Interface chemistry of a nanobody designed against a Hyphomicrobiales phage protein

The site on this Hyphomicrobiales phage protein mixes oily side chains with amides and hydroxyls across a helix, strands and loops. A binder has to cover the nonpolar surface while offering partners to any polar groups it shields from water. All structures and binding effects described here are computed, and none has been measured.

Target sequence: MSAFNYARSQATALRLLTKFGRSVTLKRSVPGNGPPHNPGEPTWISYSATAAVLPASKGTIEAFDNRLEGGSLIEERLRYVLMAPQMARSSGVGPDTIEPRSGDVLEFDGVAWTVLGCTSLNPAGTPVLYPMGVRRA

Starting nanobody sequence: QVQLVEYGGGSVQAGGYLRLSCVASGSTDSIFYMGWYRQAPGKERELVASISVIGNAKYADSVKGRFTISRDNAKNTVYLQMNSLKPEDTAVYYCAALPLGRNRWSYWGQGTQVTVSS

A model of the two together, with the target as the first chain:
Amino acid sequence: MSAFNYARSQATALRLLTKFGRSVTLKRSVPGNGPPHNPGEPTWISYSATAAVLPASKGTIEAFDNRLEGGSLIEERLRYVLMAPQMARSSGVGPDTIEPRSGDVLEFDGVAWTVLGCTSLNPAGTPVLYPMGVRRA
Amino acid sequence: QVQLVEYGGGSVQAGGYLRLSCVASGSTDSIFYMGWYRQAPGKERELVASISVIGNAKYADSVKGRFTISRDNAKNTVYLQMNSLKPEDTAVYYCAALPLGRNRWSYWGQGTQVTVSS
């Protein structure tokens, strides 16, 4: 058995979320419900989630999207986000989960942020938090 | 391990109110969601309300505006204030807890009966 203590990792993550967590909305586009050759406009699925939102540097964010190789990013338009994996679909009551990915939208404080990527480090096969880089225009 | 004990069930007339509570003990420092399920005779168990460690609550449509879930992290306790009760709210109510990073409600209480008569 690895020396990693999963229970201590959960407790540490929970304390972070209790102290610094806030409500966020994760949105993902899905194809429209038309036929395959003409599906129509995409629809968006919303998930209510809990996340700690932290300042980010260009170096921190480049770990999530290597196409950003020191480009003209403005650090005020970047955030580092640690999101609880359990969330609630807007049309349901119970817990659900999706792994964030590039192109998802994270909303908080009335502002939409584009998810650049998610680095789910999962040595035990169960994510405790989803770390993400996000930016706005 | 976490143990959950429910309190506050009973019988009331329609239009009445009850307040349920559920106290968690044991290894409670990993509990992200707490919630209430109910099961009426002959029906599937359904999630009534859930609340995260930071107080974000969600409700089944059938109870929105009538029930309020709340949580006291210091006491490891979750509450369900049930107002404007209807006979269809009659069920066994179960407390449940979901640890951070799990996909299933991992801990359950034994349930408390709520009966609403006309």
């Amino acid at each position: 058995m690895s020396a990693f203590n999963y229970a201590r990792s959960q407790a540490t993550a929970l304390r972070l979320l209790t102290k610094f967590g806030r409500s966020v909305t994760l949105k993902r586009s899905v194809p429209g419900n038309g036929p395959p050759h003409n599906p129509g406009e995409p629809t968006w699925i919303s998930y209510s989630a809990t996340a700690a939102v932290l300042p980010a540097s260009k170096g921190t964010i480049e770990a999530f999207d290597n196409r950003l190789e020191g480009g003209s990013l403005i650090e005020e338009r970047l955030r580092y986000v640690l999101m609880a994996p359990q969330m609630a679909r807007s049309s349901g009551v119970g817990p659900d989960t999706i792994e964030p990915r590039s192109g998802d939208v994270l909303e908080f404080d009335g502002v939409a942020w584009t998810v650049l990527g998610c680095t789910s480090l999962n040595p035990a096969g169960t994510p405790v938090l989803y770390p993400m880089g996000v930016r706005r225009a | 391990q976490v143990q959950l004990v429910e309190y506050g069930g009973g019988s009331v007339q329609a239009g009445g109110y009850l307040r349920l509570s559920c106290v968690a003990s044991g290894s409670t420092d990993s509990i992200f969601y707490m919630g209430w399920y109910r099961q009426a005779p002959g029906k599937e168990r359904e999630l009534v309300a859930s609340i995260s460690v930071i107080g974000n609550a969600k409700y089944a449509d059938s109870v929105k505006g009538r029930f309020t879930i709340s949580r006291d992290n210091a006491k490891n306790t979750v509450y369900l204030q049930m107002n404007s009760l209807k006979p269809e709210d009659t069920a066994v109510y179960y407390c449940a807890a979901l640890p951070l990073g799990r996909n299933r409600w991992s801990y359950w209480g034994q349930g408390t009966q709520v009966t609403v008569s006309s």

Numbering is sequential along each chain and follows no antibody scheme. Of the nanobody's three binding loops, CDR1 lays Phe32 against target Leu14 and Ala84, CDR2 meets the strands around target Ser23 and Thr50, and CDR3 runs past target Gln86 to the helix. Each variant is made from, and compared with, the baseline, meaning the best design so far.

With L100A and G101L in CDR3, predicted affinity falls sharply. In the baseline, binder Leu100 rests on target Ala13, Leu14, Leu17 and Val128, and the Gly101 backbone hydrogen-bonds to target Gln86. The variant cannot be placed reliably. Alanine may leave the nonpolar patch uncovered while leucine crowds the neighbouring position.

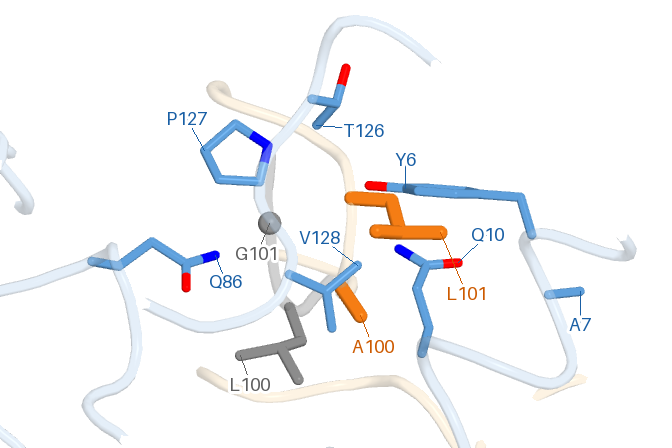
L100A and G101L are overlaid on the baseline pose near target Gln10, Gln86 and Val128, with old side chains gray, new ones orange and target residues blue. The close-ups each come from a single predicted structure, whose polar contacts are dashed; the discussion ignores those that don't recur across predictions.

The CDR2 variant N56L with K58L is much less likely to bind, by the model. Binder Asn56 ordinarily hydrogen-bonds to target Ser23, and binder Lys58 to the backbone of target Arg89. No dependable complex emerges, plausibly because a leucine side chain can supply neither bond.

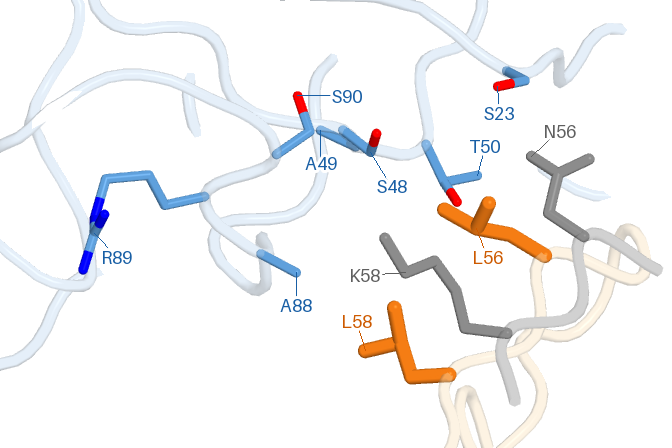
N56L and K58L are shown with target Ser23, Ala88 and Arg89.

Combining I54V in CDR2 with N103R in CDR3 improves predicted binding, and this variant becomes the baseline. The smaller Val54 keeps target Gly21 and Thr50 as neighbours but lets go of target Arg22. The long Arg103 lies against target Thr97, which asparagine only grazes. Either an easier fit or the added reach could be responsible.

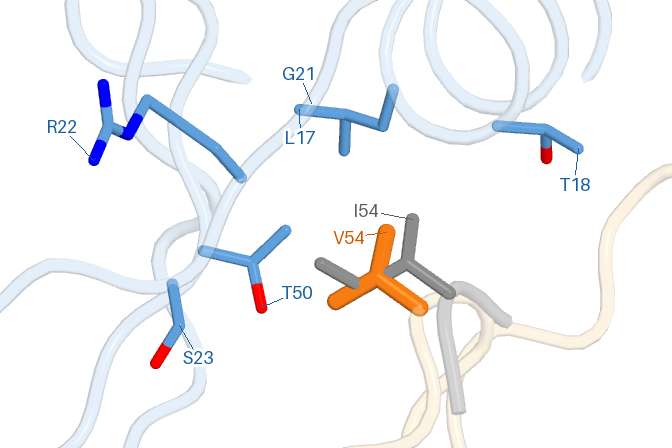
I54V is shown with target Gly21, Arg22 and Thr50.

Y33M in CDR1 and G101R in CDR3 greatly reduce predicted binding. They remove a ring that rests on target Gln86 and Pro95, and put a long, charged side chain where the binder backbone approaches target Gln86. Both could disturb the fit, but the variant's position is too uncertain to tell.

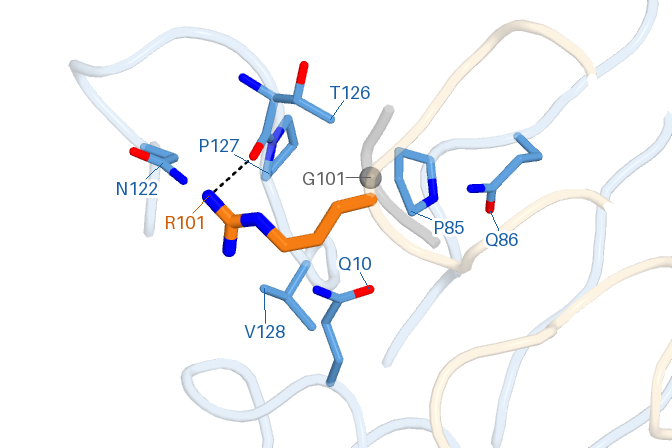
G101R is shown with target Gln86, Thr126 and Val128.

A variant carrying Y33L and the CDR3 edit R102Y is expected to be a weaker binder. Tyr102 retains the backbone bond to target Gln86 but loses arginine's contact with target Tyr6. Leu33 finds no lasting partner, binder Leu98 and Trp105 leave target Pro95, and the bond to target Ser23 disappears. The ring at position 33 may therefore help seat its neighbours.

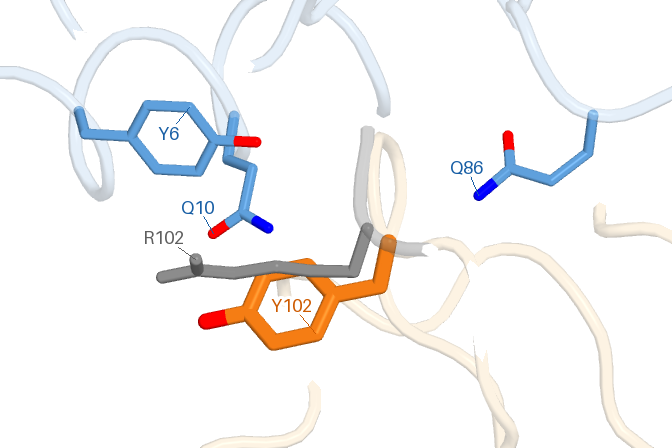
R102Y is shown with target Tyr6, Gln10 and Gln86.

When S30N and Y33E are made in CDR1, predicted affinity falls steeply. Asn30 adds a hydrogen bond to target Gln10, which serine simply leans on. Glu33, however, holds neither of tyrosine's contacts, and binder Leu98 and Trp105 again part from target Pro95. A carboxylate is probably a poor substitute for an aromatic face beside proline.

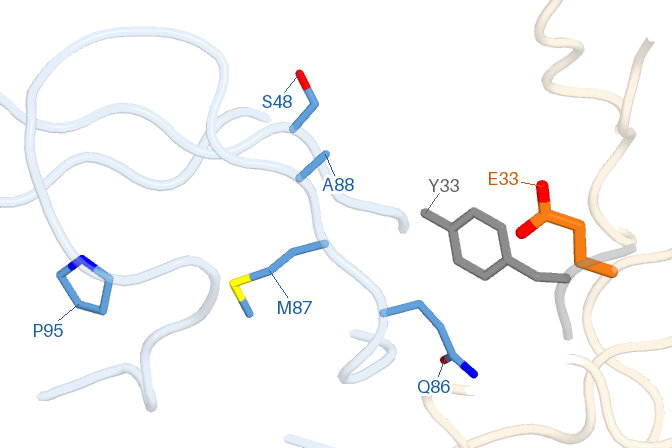
Y33E is shown with target Gln86, Ala88 and Pro95.

The CDR3 pair L98D and P99F makes binding far less likely, by the model. In the baseline, Leu98 touches target Pro95 and the Pro99 backbone bonds to target Gln86. The variant has no trustworthy placement, though adding charge at a nonpolar contact and removing proline's backbone restraint are both plausible costs.

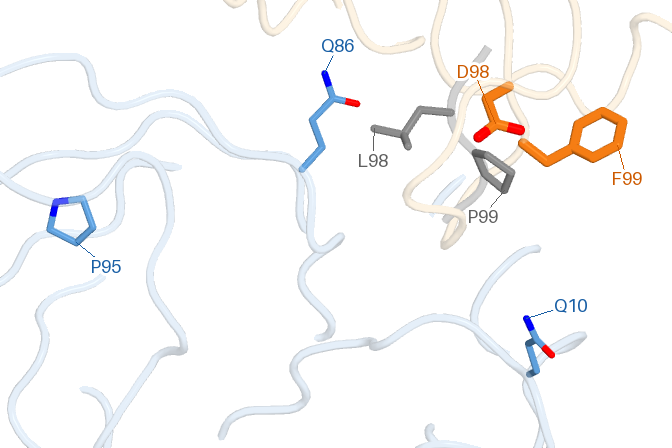
L98D and P99F are shown with target Gln10, Gln86 and Pro95.

With Y33F and L100F, predicted binding is greatly reduced. Phe33 stays on target Gln86 but leaves target Pro95. Phe100 still covers the nonpolar patch, yet loses leucine's backbone hydrogen bond to target Gln10, while binder Ser30, Phe32 and Val53 all give up helix contacts. The bulkier residue at position 100 may prop the binder away from the helix.

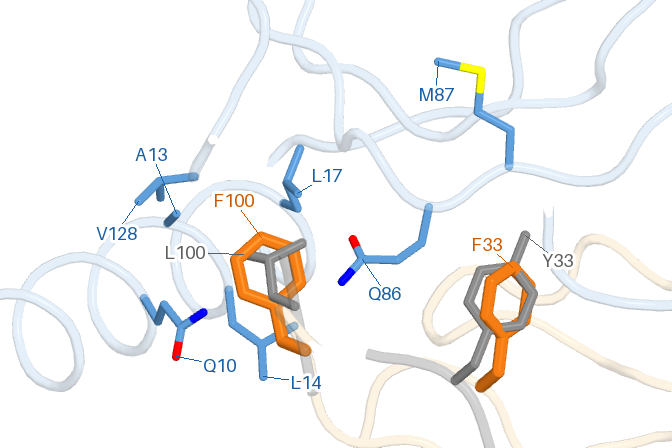
Y33F and L100F are shown with target Gln10, Leu14, Leu17 and Gln86.

L98P together with G101S is expected to give a much weaker binder. The edits alter the residue lying on target Pro95 and a glycine bonded to target Gln86. Both restrict the shapes CDR3 can adopt, which might explain the result, although no reliable structure is available to check.

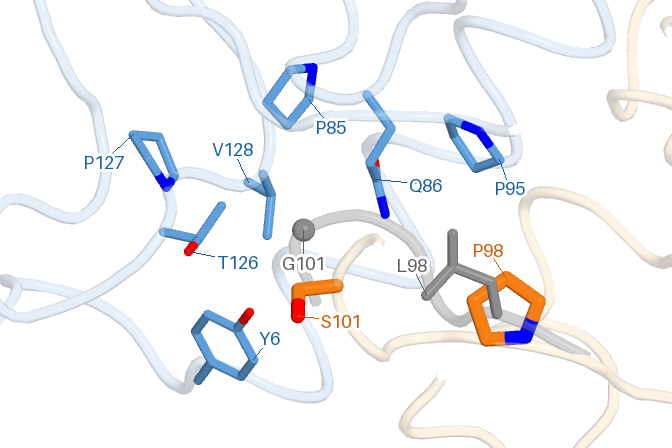
L98P and G101S are overlaid on the baseline pose near target Gln86 and Pro95.

Pairing G101S with the CDR2 edit S52G lowers predicted affinity. Ser101 hydrogen-bonds to target Gln10 in place of glycine's bond to target Gln86, and Gly52 loses a faint contact with target Thr50. Binder Leu100 and Arg103 gain hydrogen bonds, but binder Tyr33 disengages and the bond to target Ser23 breaks. The new bonds apparently do not repay the disturbance.

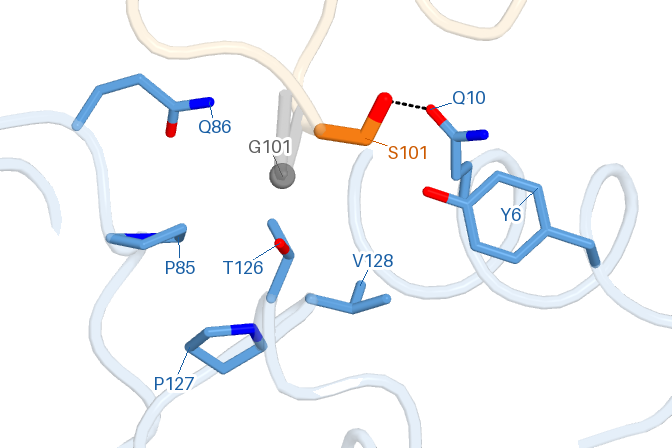
G101S is shown with target Tyr6, Gln10 and Gln86.

With N56D and R102A, predicted affinity rises, and both edits enter the baseline. Asp56 preserves the hydrogen bond to target Ser23, whose hydroxyl suits a carboxylate. Ala102 gives up target Tyr6 but keeps its backbone bond to target Gln86, suggesting that the arginine side chain is dispensable. Binder Phe32 also leaves target Leu17, so the contacts do not explain the gain.

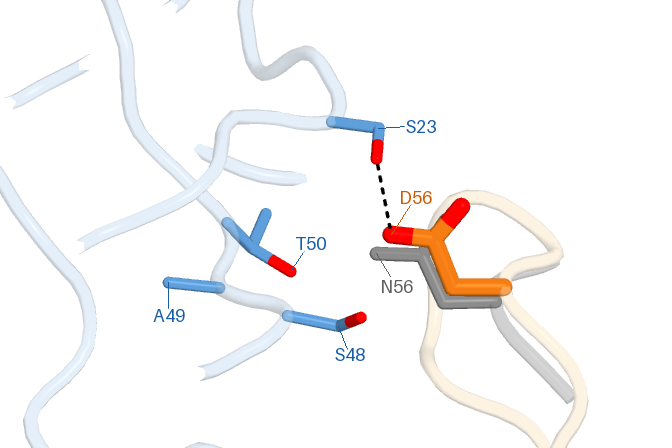
N56D is shown with target Ser23, Ser48 and Thr50.

D29N, Y33F and L100I together leave predicted binding essentially unchanged, and the baseline stays. Position 29 in CDR1 only brushes the helix before and after. Phe33 trades target Pro95 for target Met87 and Ala88. Ile100 loses target Leu14, Leu17 and Val128 but keeps the backbone bond to target Gln10. Because Y33F is tolerated here, L100F seems the likelier cause of the earlier fall, although the backgrounds differ.

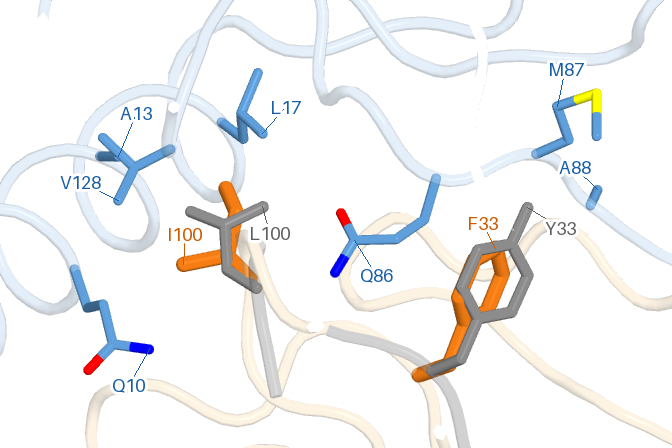
Y33F and L100I are shown with target Gln10, Ala13, Gln86 and Met87.

The CDR2 edits S50G and V54S make the nanobody much less likely to bind, by the model. Gly50 loses a glancing contact with target Pro95, from which binder Tyr33 also withdraws. Ser54 keeps target Gly21 but not target Thr50, and binder Lys58 loses a hydrogen bond to target Ser48. The smaller residues probably support this face of the interface less well.

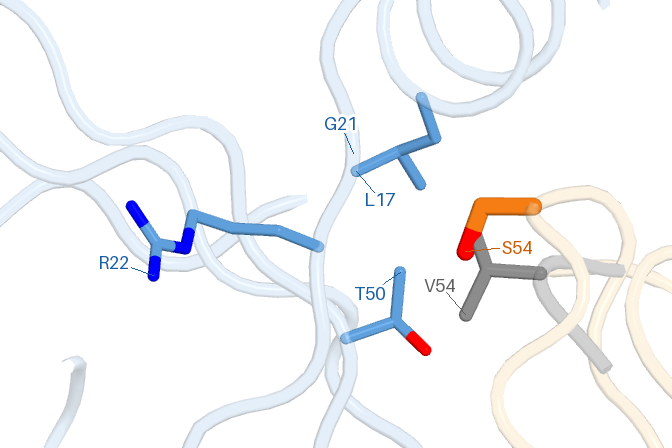
V54S is shown with target Gly21, Arg22 and Thr50.

A variant with S52P and D56N in CDR2 and S106D in CDR3 is expected to be a stronger binder, and it becomes the baseline. Little changes at the edited positions: Pro52 skims target Thr50, the restored Asn56 bonds to target Ser23, and position 106 still has no stable contact. Nearby, binder Val54 shifts its packing from target Gly21 and Thr50 to target Thr18 and Arg22, and gains a backbone hydrogen bond to target Thr50. Proline may hold CDR2 in a favorable shape, but its effect is not isolated.

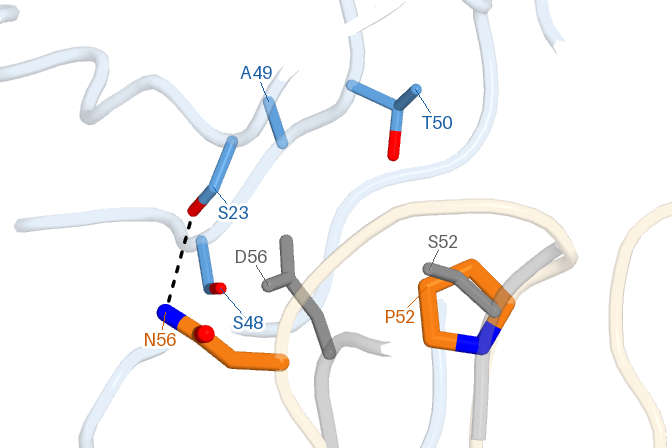
S52P and D56N are shown with target Ser23, Ala49 and Thr50.

After L100W and W105I in CDR3, predicted affinity falls a long way. Trp100 touches more of the target than leucine does but, like phenylalanine, loses the backbone bond to target Gln10. Binder Asp29 and Ser30 come off the helix, and Ile105 fails to replace tryptophan on target Pro95. Too much bulk at one position and too little at the other may both contribute.

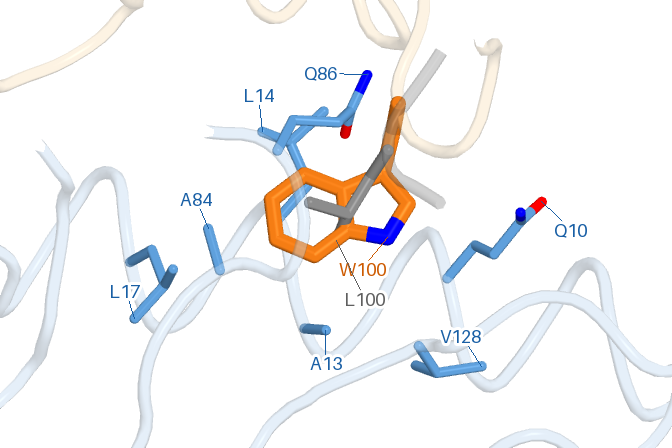
L100W is shown with target Gln10, Leu14, Leu17 and Val128.

S50T with L100R reduces predicted binding severely. In this baseline, binder Ser50 hydrogen-bonds to the backbone of target Val93, where threonine's extra methyl might interfere. Arginine would also bring a charge onto the oily patch that leucine covers. These remain inferences, since the model settles on no convincing complex.

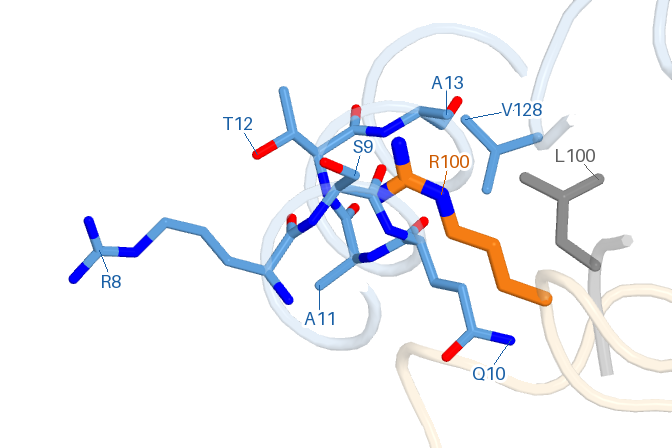
L100R is overlaid on the baseline pose near target Gln10, Ala13 and Val128.

The combination of D29Q, F32S and N56T is expected to be a far weaker binder. Baseline Asp29 touches target Ala11, Phe32 spans target Leu14, Thr50, Ala84 and Gln86, and Asn56 bonds to target Ser23. Losing the broad phenyl ring is a plausible cause, but the variant's placement is uncertain and the edits cannot be separated.

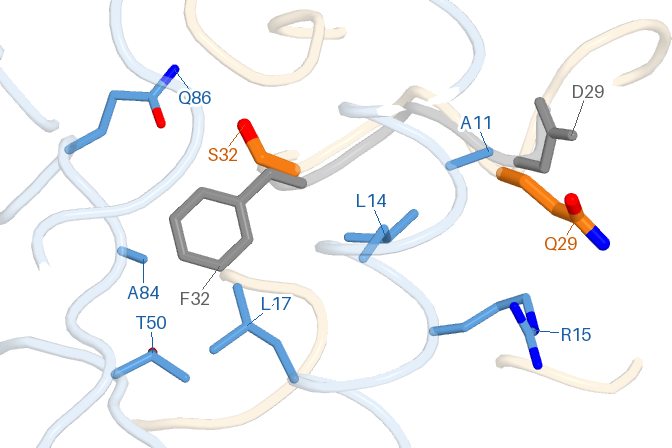
D29Q and F32S are overlaid on the baseline pose near target Ala11, Leu14 and Ala84.

With F32I and Y33F, predicted binding is reduced. Of phenylalanine's partners, Ile32 keeps only target Leu14, whereas Phe33 holds target Pro95 and adds target Gln86. Binder Ser30 leaves target Gln10, and binder Lys58 loses its bond to the backbone of target Ser90. The pattern suggests that isoleucine cannot bridge helix, strand and loop as the ring does.

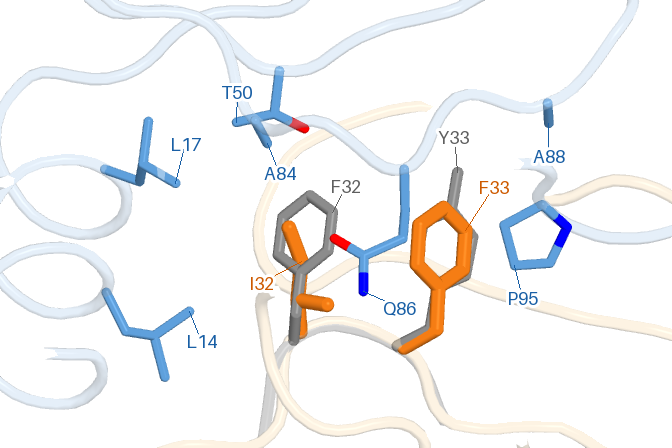
F32I and Y33F are shown with target Leu14, Thr50, Gln86 and Pro95.

The best design overall carries S52P, I54V, R102A, N103R and S106D, with position 56 returned to asparagine. Its predicted binding is greatly improved over the start, and its interface is modelled with confidence.

Final nanobody sequence: QVQLVEYGGGSVQAGGYLRLSCVASGSTDSIFYMGWYRQAPGKERELVASIPVVGNAKYADSVKGRFTISRDNAKNTVYLQMNSLKPEDTAVYYCAALPLGARRWDYWGQGTQVTVSS

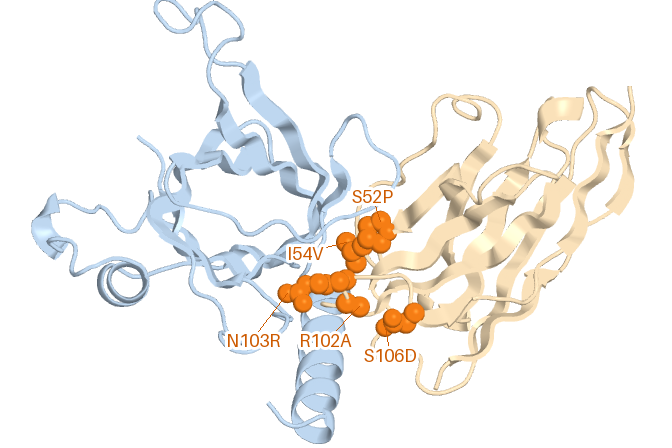
The whole final complex is shown with the target pale blue, the binder pale orange and the side chains that differ from the start as orange spheres.

The predictions favor a binder that covers the nonpolar surface with side chains of matching size while keeping its backbone close to target Gln10 and Gln86. In CDR3, that means a medium aliphatic residue at position 100, leucine or possibly isoleucine, between Pro99 and Gly101. Alanine suffices at position 102, and arginine is accommodated at 103. In CDR1, the predictions favor phenylalanine at 32 and an aromatic ring at 33, where tyrosine joins binder Leu98 and Trp105 around target Pro95. In CDR2, they favor Ser50, Pro52 and Val54, asparagine or aspartate at 56 to meet target Ser23, and Lys58 to reach the target's loop backbone.

The changes to avoid are aromatic, charged or very small residues at binder position 100, side chains added at 101, loss of the rings at 32 and 33, and nonpolar replacements for the hydrogen-bonding residues at 56 and 58. Because every variant combines edits, these preferences are inferences, best supported at positions 33, 100 and 101, where several variants point the same way.